Side-chain substitutions in an antibody Fv directed at a glutaredoxin-related protein

The target was a glutaredoxin-related protein from Bacillaceae: MKIVLYSKENCCLCDEAKDILRELQVEWEEVDIYKDERLLERYHLMIPVIEMNGDIVAYGRIHKDVIRKRLQQIRSS

The starting Fv was: VH: QVQLVQSGAEVKKPGASVKVSCKAFGYTSTDAYIHWVRQAPGQGLEWVGWIDLENGDTNYAQKFQGRVTMTRDTSISTAYMELSRLRSDDTAVYYCARLEVRLVPEAIWGQGTMVTVSS VL: DIQMTQSPSSVSASVGDRVTIACRASESVTIVLNWYQQRPGKAPQLLIYAAGDLGSGVPSRFSGSGSGTDFTLTINSLQPEDFATYYCQQTWADIKTFGGGTKLEIK

Predicted structure:
């Protein structure tokens, strides 16, 4: 299972998203969109963005229940 | 610029198998997924499954589970989809699509491969 | 599997018209919904992802809206190149599903 968090420095919503992922006890790769012009152009109005197994599953204000439901789908497959 | 080239059209009899290839040209990495999508003549799009080019993990639509196998050979930048126990309603154009992990669902599509299953 | 229902199945319109296409999911897909355009004889191309975000290079006359089960694609001021078939797709579930398509024809 691959989880990616698209973020930037000094981002309160990104910190909240990381707290949710820690509470759910999952590992993730954190990607700073300011280090890649394509990611910045694509995600600067959406961050934080959570990708799971190659799908965008949530962005902006992340809700723990949404992430938990998606994790349950992957684990029950 | 990446380009996907698929293998040529196939004509098969019911009960046979087909293996379609999808070769990437240009700079490519294994940090990507290949999705397979088919379209019967005059019909809509149908998702078949995906393969993770990095680790070979697969995910198949329920109706194809047990009949489809997706593989890749990263040394030649090629993904494959094999469909077994063919029947006439498997007649379709089969597309591959490459999605980079960080830019999903943006995709580069192959040209499609016509597979015809007839007696 | 999550079933996706598009309406209408076809629509006839003129250059310059505004067209709205609907997509309904059998259960909530949150905002994880894409729209694709397919011209005759060509592979599909992404228009909209995450319900309302434009794909790369997509003209601003295309827009998407909705969340949960009900979604809309709107094309403002139709151009000749917009006459194509349009598909919604949910990617919320592990098993991806497309709508049945909406064919947009020139009147």
């Amino acid at each position: 299972m691959k989880i990616v968090l698209y973020s930037k420095e000094n981002c309160c919503l990104c910190d909240e998203a990381k707290d949710i992922l820690r509470e759910l006890q999952v590992e993730w790769e954190e990607v700073d969109i300011y280090k890649d012009e394509r990611l910045l152009e694509r995600y600067h109005l959406m961050i934080p963005v959570i990708e799971m197994n190659g799908d965008i599953v949530a962005y902006g204000r992340i809700h723990k229940d949404v992430i938990r439901k998606r994790l349950q789908q992957i684990r029950s497959s | 610029q990446v380009q996907l080239v698929q293998s040529g059209a196939e004509v098969k009899k019911p009960g046979a198998s087909v293996k379609v290839s999808c070769k990437a040209f240009g700079y490519t990495s294994t940090d990507a997924y290949i999705h397979w999508v088919r379209q019967a003549p005059g019909q809509g799009l149908e998702w078949v499954g995906w393969i993770d080019l990095e680790n070979g993990d697969t995910n198949y639509a329920q109706k194809f589970q047990g009949r489809v196998t997706m593989t890749r050979d990263t040394s030649i930048s090629t993904a494959y989809m094999e469909l077994s126990r063919l029947r006439s309603d498997d007649t379709a154009v089969y597309y591959c699509a490459r999605l980079e992990v960080r830019l999903v669902p943006e995709a580069i599509w192959g040209q499609g491969t016509m597979v015809t299953v007839s007696s | 599997d999550i079933q996706m229902t598009q309406s209408p199945s076809s629509v006839s319109a003129s250059v310059g018209d505004r067209v709205t296409i609907a997509c309904r999911a059998s259960e909530s897909v949150t905002i994880v919904l894409n729209w694709y355009q397919q011209r005759p004889g060509k592979a599909p191309q992404l228009l909209i992802y995450a319900a309302g975000d434009l794909g790369s290079g997509v003209p601003s006359r295309f827009s998407g809206s909705g969340s949960g089960t009900d979604f809309t694609l709107t094309i403002n001021s139709l151009q000749p190149e917009d006459f194509a078939t349009y598909y919604c797709q949910q990617t919320w579930a592990d098993i991806k599903t497309f709508g049945g398509g909406t064919k947009l024809e020139i009147k």

Numbering is sequential along each chain. Binder residues are marked VH or VL, and all others belong to the target. The site comprised the strands and loop from Glu51 to Tyr59, neighboring Lys2 and Glu29, and helices bearing Arg38, Arg42, Val66 and Arg70. VH faced Lys2, Glu29, Arg38 and the loop, while VL covered Ile56, Val57 and the Arg70 helix.

Every structure and change in binding described here was predicted, not measured. Each trial was compared with the incumbent, the best design up to that point.

1. The modeled complex suggested that VH V104H greatly loosened binding. This CDR-H3 valine had rested against Glu51, Gly54 and Asp55 and formed a backbone hydrogen bond with Arg42. With histidine, the Fv could not be placed reliably, perhaps because a polar ring suited this close packing poorly.

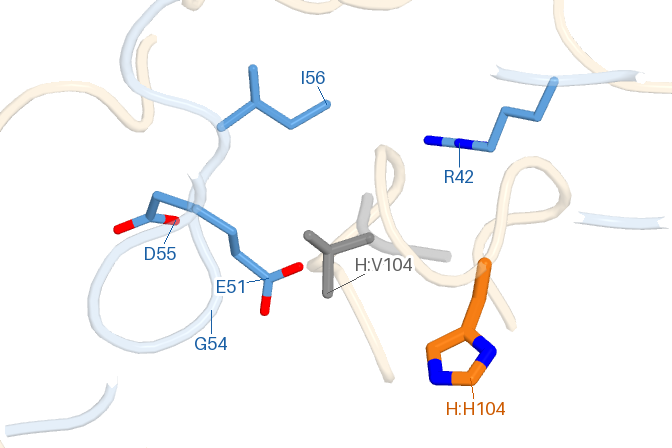
VH V104H laid onto the earlier pose, with the old side chain gray, the new one orange, and target Arg42, Glu51, Gly54, Asp55 and Ile56 blue. In every panel, a dashed line is a polar contact in that particular model; a bond that most other predictions lack is treated as absent in the text.

2. Against the target, VH D52N with VH L103R made for a worse predicted binder. VH Asn52, in CDR-H2, lost the aspartate's salt bridge to Lys2. In CDR-H3, VH Leu103 had contacted Arg38 and Arg42, whereas the arginine, in a different pose, paired with Glu16 and made a backbone hydrogen bond with Arg61. The trial could not apportion the loss between the mutations.

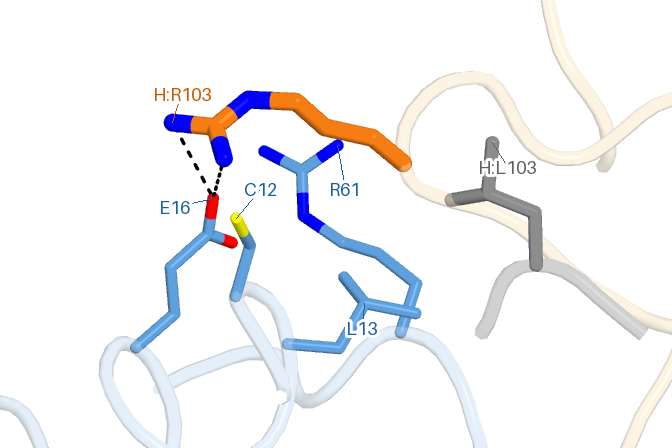
VH L103R near Cys12, Leu13, Glu16 and Arg61, with the old binder laid onto the new pose.

3. The VL V32D variant's predicted binding fell far below the incumbent's. The CDR-L1 valine had lain against Val57, and the variant had no dependable pose. Pressing a carboxylate against a hydrophobic side chain probably carried an uncompensated desolvation cost.

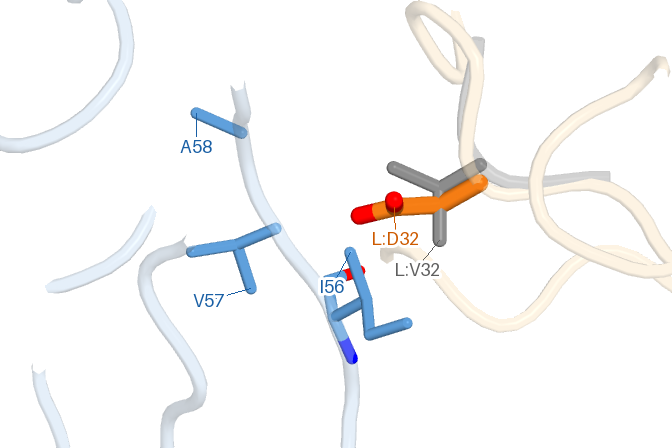
VL V32D laid onto the earlier pose, beside Ile56, Val57 and Ala58.

4. Modeling indicated that VH D52G weakened binding. The salt bridge to Lys2 disappeared, glycine made no lasting contact, and the pose changed. Both variants lacking this aspartate had thus bound differently in the model, suggesting that its charge helped orient the Fv.

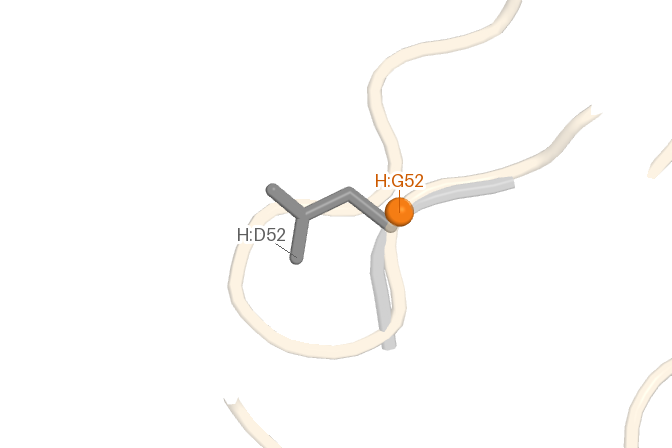
VH D52G, with the old binder laid onto the new pose and no target residue near enough to draw.

5. VH V104T made for a far worse binder in the prediction. The valine's contacts with Arg42, Glu51, Gly54 and Asp55 gave way to an uncertain placement. Because threonine is nearly the same shape as valine, its hydroxyl was a likelier cause than its size.

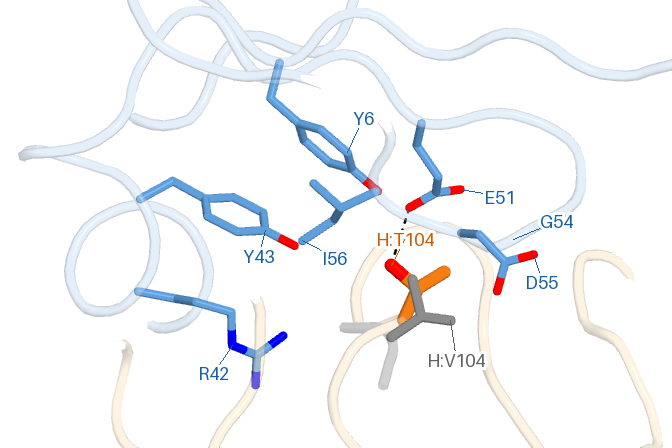
VH V104T among Tyr6, Arg42, Tyr43, Glu51, Gly54, Asp55 and Ile56.

6. The VL T30E variant outperformed the incumbent in predicted binding and replaced it. The CDR-L1 threonine had only grazed Val57, whereas glutamate lay against Val66, plausibly through its longer reach. Elsewhere, VH Leu103 gained a backbone hydrogen bond with Tyr6, VH Arg102 shifted its packing from Tyr6 to Glu29, and VH Tyr33 released Gly54, so the benefit may not have been purely local.

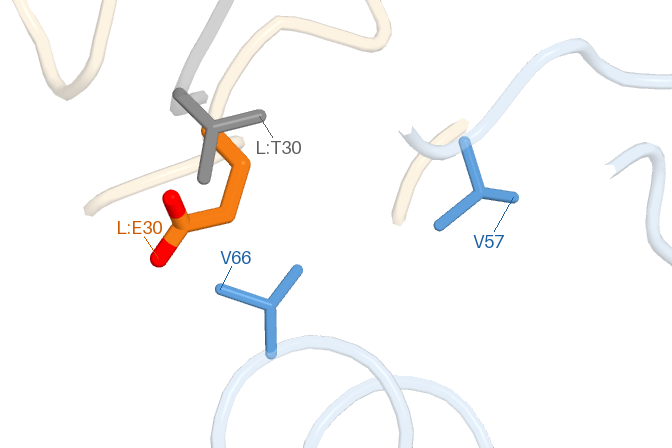
VL T30E beside Val57 and Val66.

7. The modeled complex suggested that VH V104W loosened binding. Valine had leaned on Arg42, while tryptophan met Arg38, and the hydrogen bond between VH Leu103 and Tyr6 was lost. The penalty was milder than those of histidine and threonine in the earlier background, consistent with a position that tolerated bulk better than polarity.

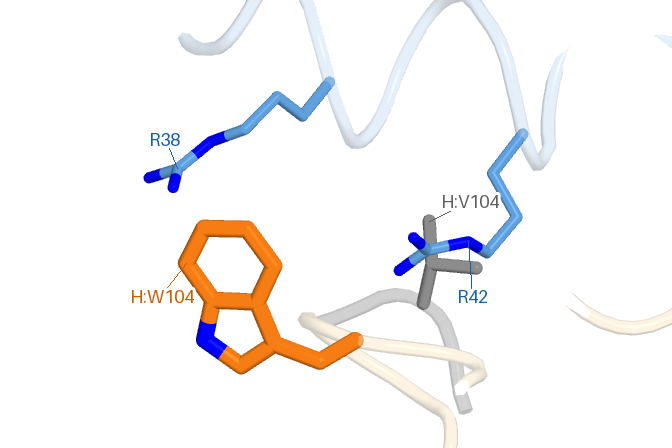
VH V104W near Arg38 and Arg42, with the old binder laid onto the new pose.

8. VL Y49R made for an essentially unchanged predicted binder and was not retained. Arginine preserved this framework tyrosine's contact with Ile56 and added a hydrogen bond to Tyr43, while VL Asp53 gained a salt bridge with Arg42. Repulsion between the new arginine and nearby Arg42 may have canceled these gains.

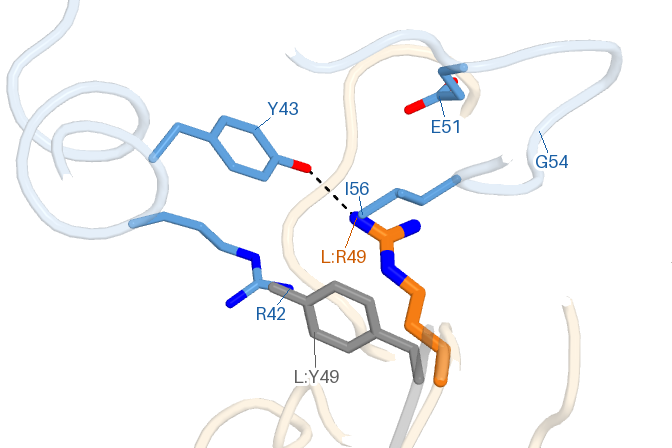
VL Y49R among Arg42, Tyr43, Glu51, Gly54 and Ile56.

9. The VH R102L variant's computed binding greatly underperformed the incumbent's. The CDR-H3 arginine had lain along Glu29 and formed a salt bridge with it. Leucine could not supply that charge, and the absence of a reliable pose suggested that the pair had served as an anchor.

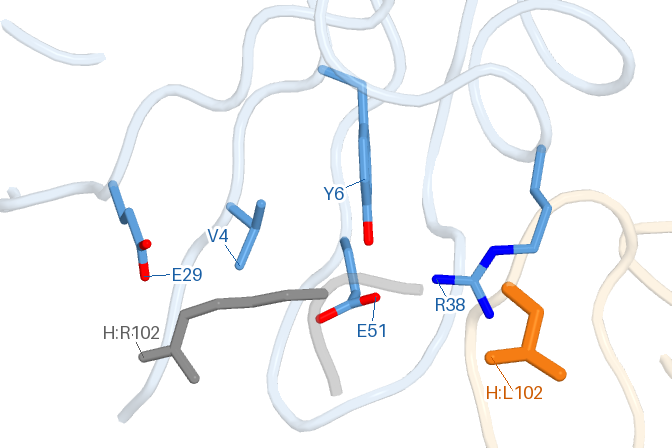
VH R102L laid onto the earlier pose, near Val4, Tyr6, Glu29, Arg38 and Glu51.

10. Modeling indicated that VL W92D with VL A93H sharply weakened binding. In CDR-L3, the tryptophan had spread across Val66, Lys69, Arg70 and Gln73, with a backbone hydrogen bond to Arg70, while the alanine merely brushed Gln73. No trustworthy pose remained. Loss of the broad aromatic surface was the likelier cause, although neither mutation was tested alone.

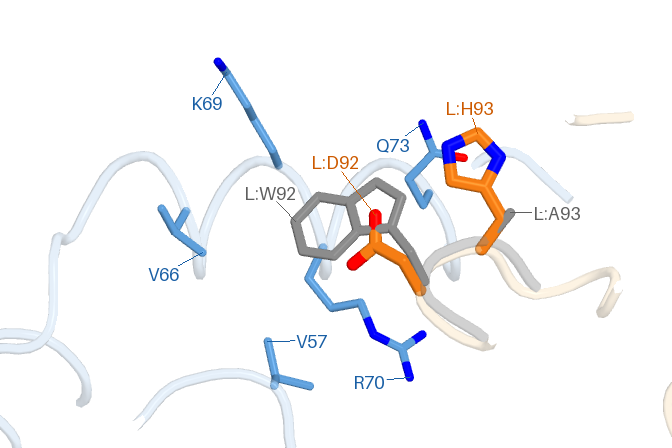
VL W92D and VL A93H laid onto the earlier pose, beside Val57, Val66, Lys69, Arg70 and Gln73.

11. Against the target, VL G55Y made for a far worse predicted binder. The CDR-L2 glycine had made no persistent contact, and tyrosine scarcely reached Arg42. Elsewhere, VH Leu103 lost Tyr6 and VL Ile31 lost Val57, while VH Tyr33 regained Gly54. These mixed changes did not explain so large a decline.

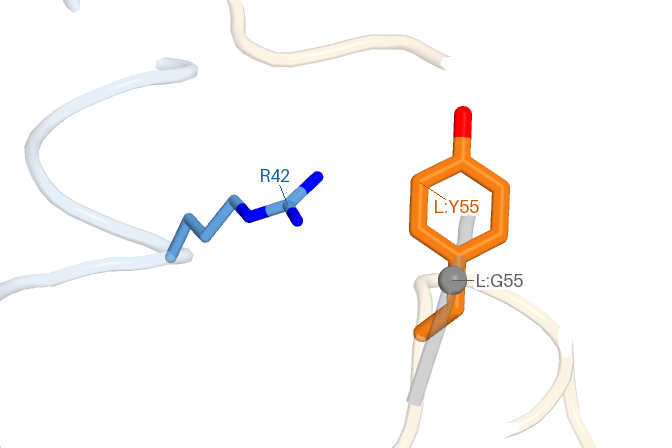
VL G55Y beside Arg42.

12. The VH L103R variant surpassed the incumbent in predicted binding and was carried forward. Arginine kept the leucine's backbone hydrogen bond with Tyr6, so the contacts offered no explanation. The result suggested that VH D52N had been the liability in trial 2, although the background now included VL T30E.

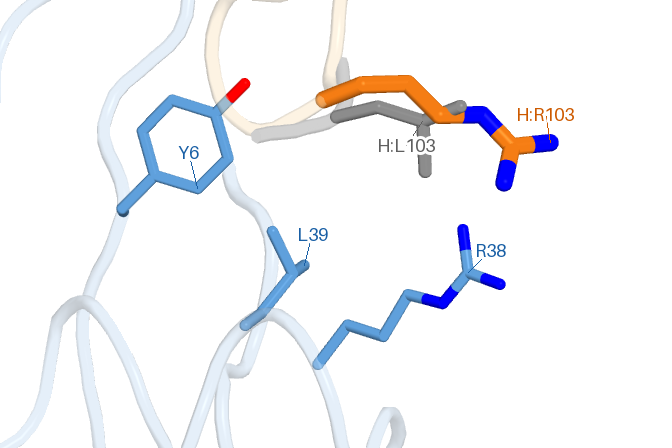
VH L103R near Tyr6, Arg38 and Leu39.

13. The modeled complex suggested that VH R103V loosened binding. The backbone hydrogen bond with Tyr6 again persisted, leaving the cause unresolved. Since arginine had outranked both leucine and valine, the position may have preferred a long, polar side chain.

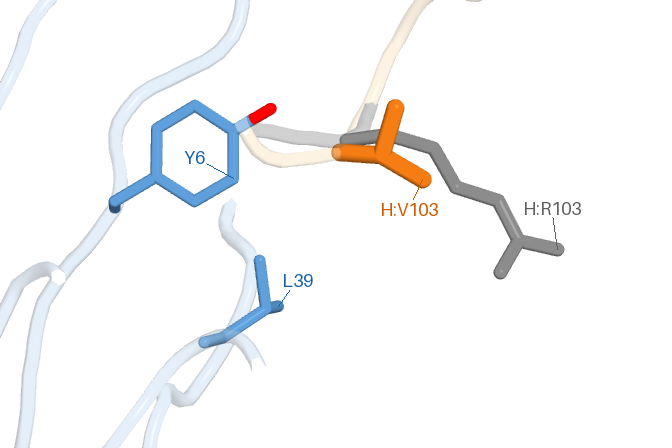
VH R103V near Tyr6 and Leu39.

14. VH P105D with VL D53T made for a better predicted binder, which became the incumbent. In CDR-H3, the proline's contact with Ile56 gave way to salt bridges from aspartate to Arg38 and Arg42. In CDR-L2, VL Asp53 had rested on Met46, whereas threonine only skimmed Met46 and Arg42. VH Arg103 also lost its bond with Tyr6. Placing an acid against the basic helix plausibly drove the gain, but neither mutation was isolated.

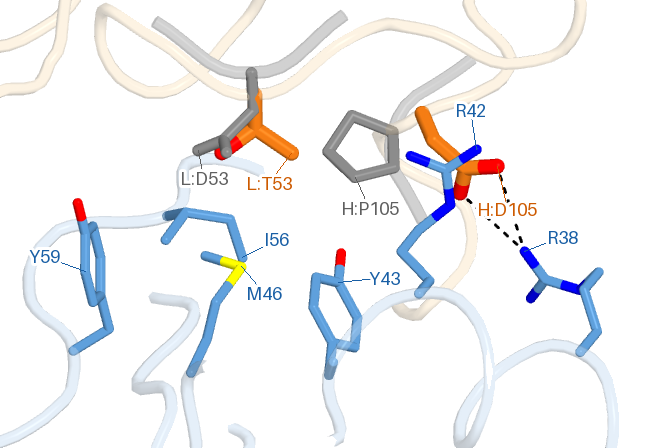
VH P105D and VL D53T among Arg38, Arg42, Tyr43, Met46, Ile56 and Tyr59.

15. The variant combining VH D31Q and VL V32E fell far short of the incumbent in predicted binding. In CDR-H1, glutamine lost the aspartate's packing and salt bridge with Lys2. VL Val32 had contacted Asp55 and Val57, whereas glutamate paired with Lys8 in a shifted pose that separated VH Asp105 from Arg38. The result echoed VL V32D, although either mutation could have contributed.

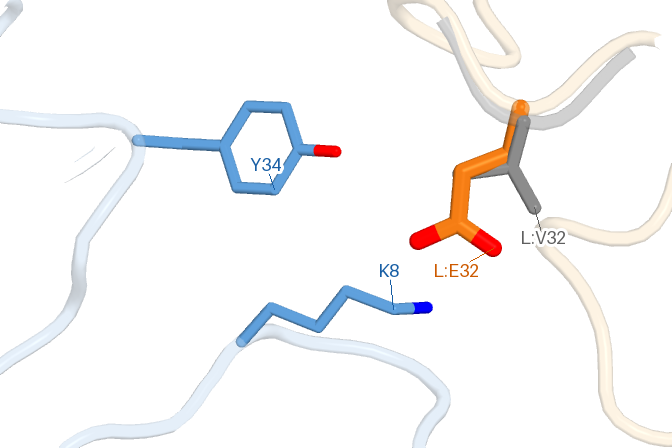
VL V32E near Lys8 and Tyr34, with the old binder laid onto the new pose.

The best design overall came from trial 14 and carried VH L103R, VH P105D, VL T30E and VL D53T. It was predicted to bind far better than the starting Fv, with a confidently modeled interface.

Its sequence was: VH: QVQLVQSGAEVKKPGASVKVSCKAFGYTSTDAYIHWVRQAPGQGLEWVGWIDLENGDTNYAQKFQGRVTMTRDTSISTAYMELSRLRSDDTAVYYCARLEVRRVDEAIWGQGTMVTVSS VL: DIQMTQSPSSVSASVGDRVTIACRASESVEIVLNWYQQRPGKAPQLLIYAAGTLGSGVPSRFSGSGSGTDFTLTINSLQPEDFATYYCQQTWADIKTFGGGTKLEIK

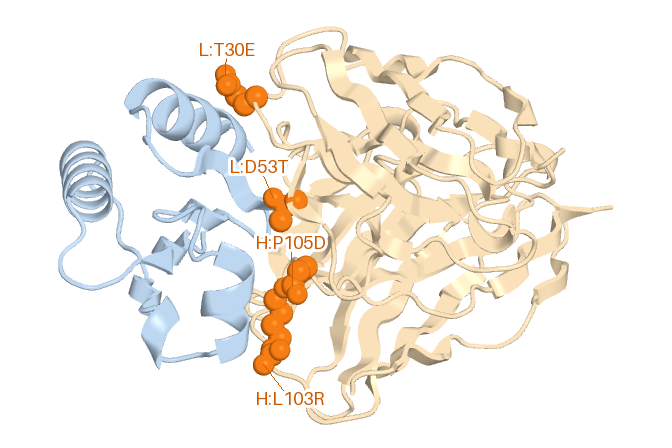
The final complex, with the target pale blue, the binder pale orange, and side chains that differ from the start as orange spheres.

Taken together, the predictions favored complementary charges around a nonpolar center. On VH, this meant Asp52 of that chain facing the target's Lys2, alongside VH Asp31 and VH Glu54, and VH Arg102 facing Glu29. VH Asp105, opposite Arg38 and Arg42, was favored in combination with VL Thr53. Packing was best served by compact VH Val104 against Glu51, Gly54 and Ile56, by VL Val32 against Val57, and probably by aromatic VL Trp92 across the Arg70 helix. Long side chains were preferred at VL Glu30, which reached Val66, and at VH Arg103, despite its proximity to Arg38. The predictions argued against polar or bulky replacements for VH Val104, acids in place of VL Val32, tyrosine in place of VL Gly55, and removal of the charge from VH Asp52 or VH Arg102.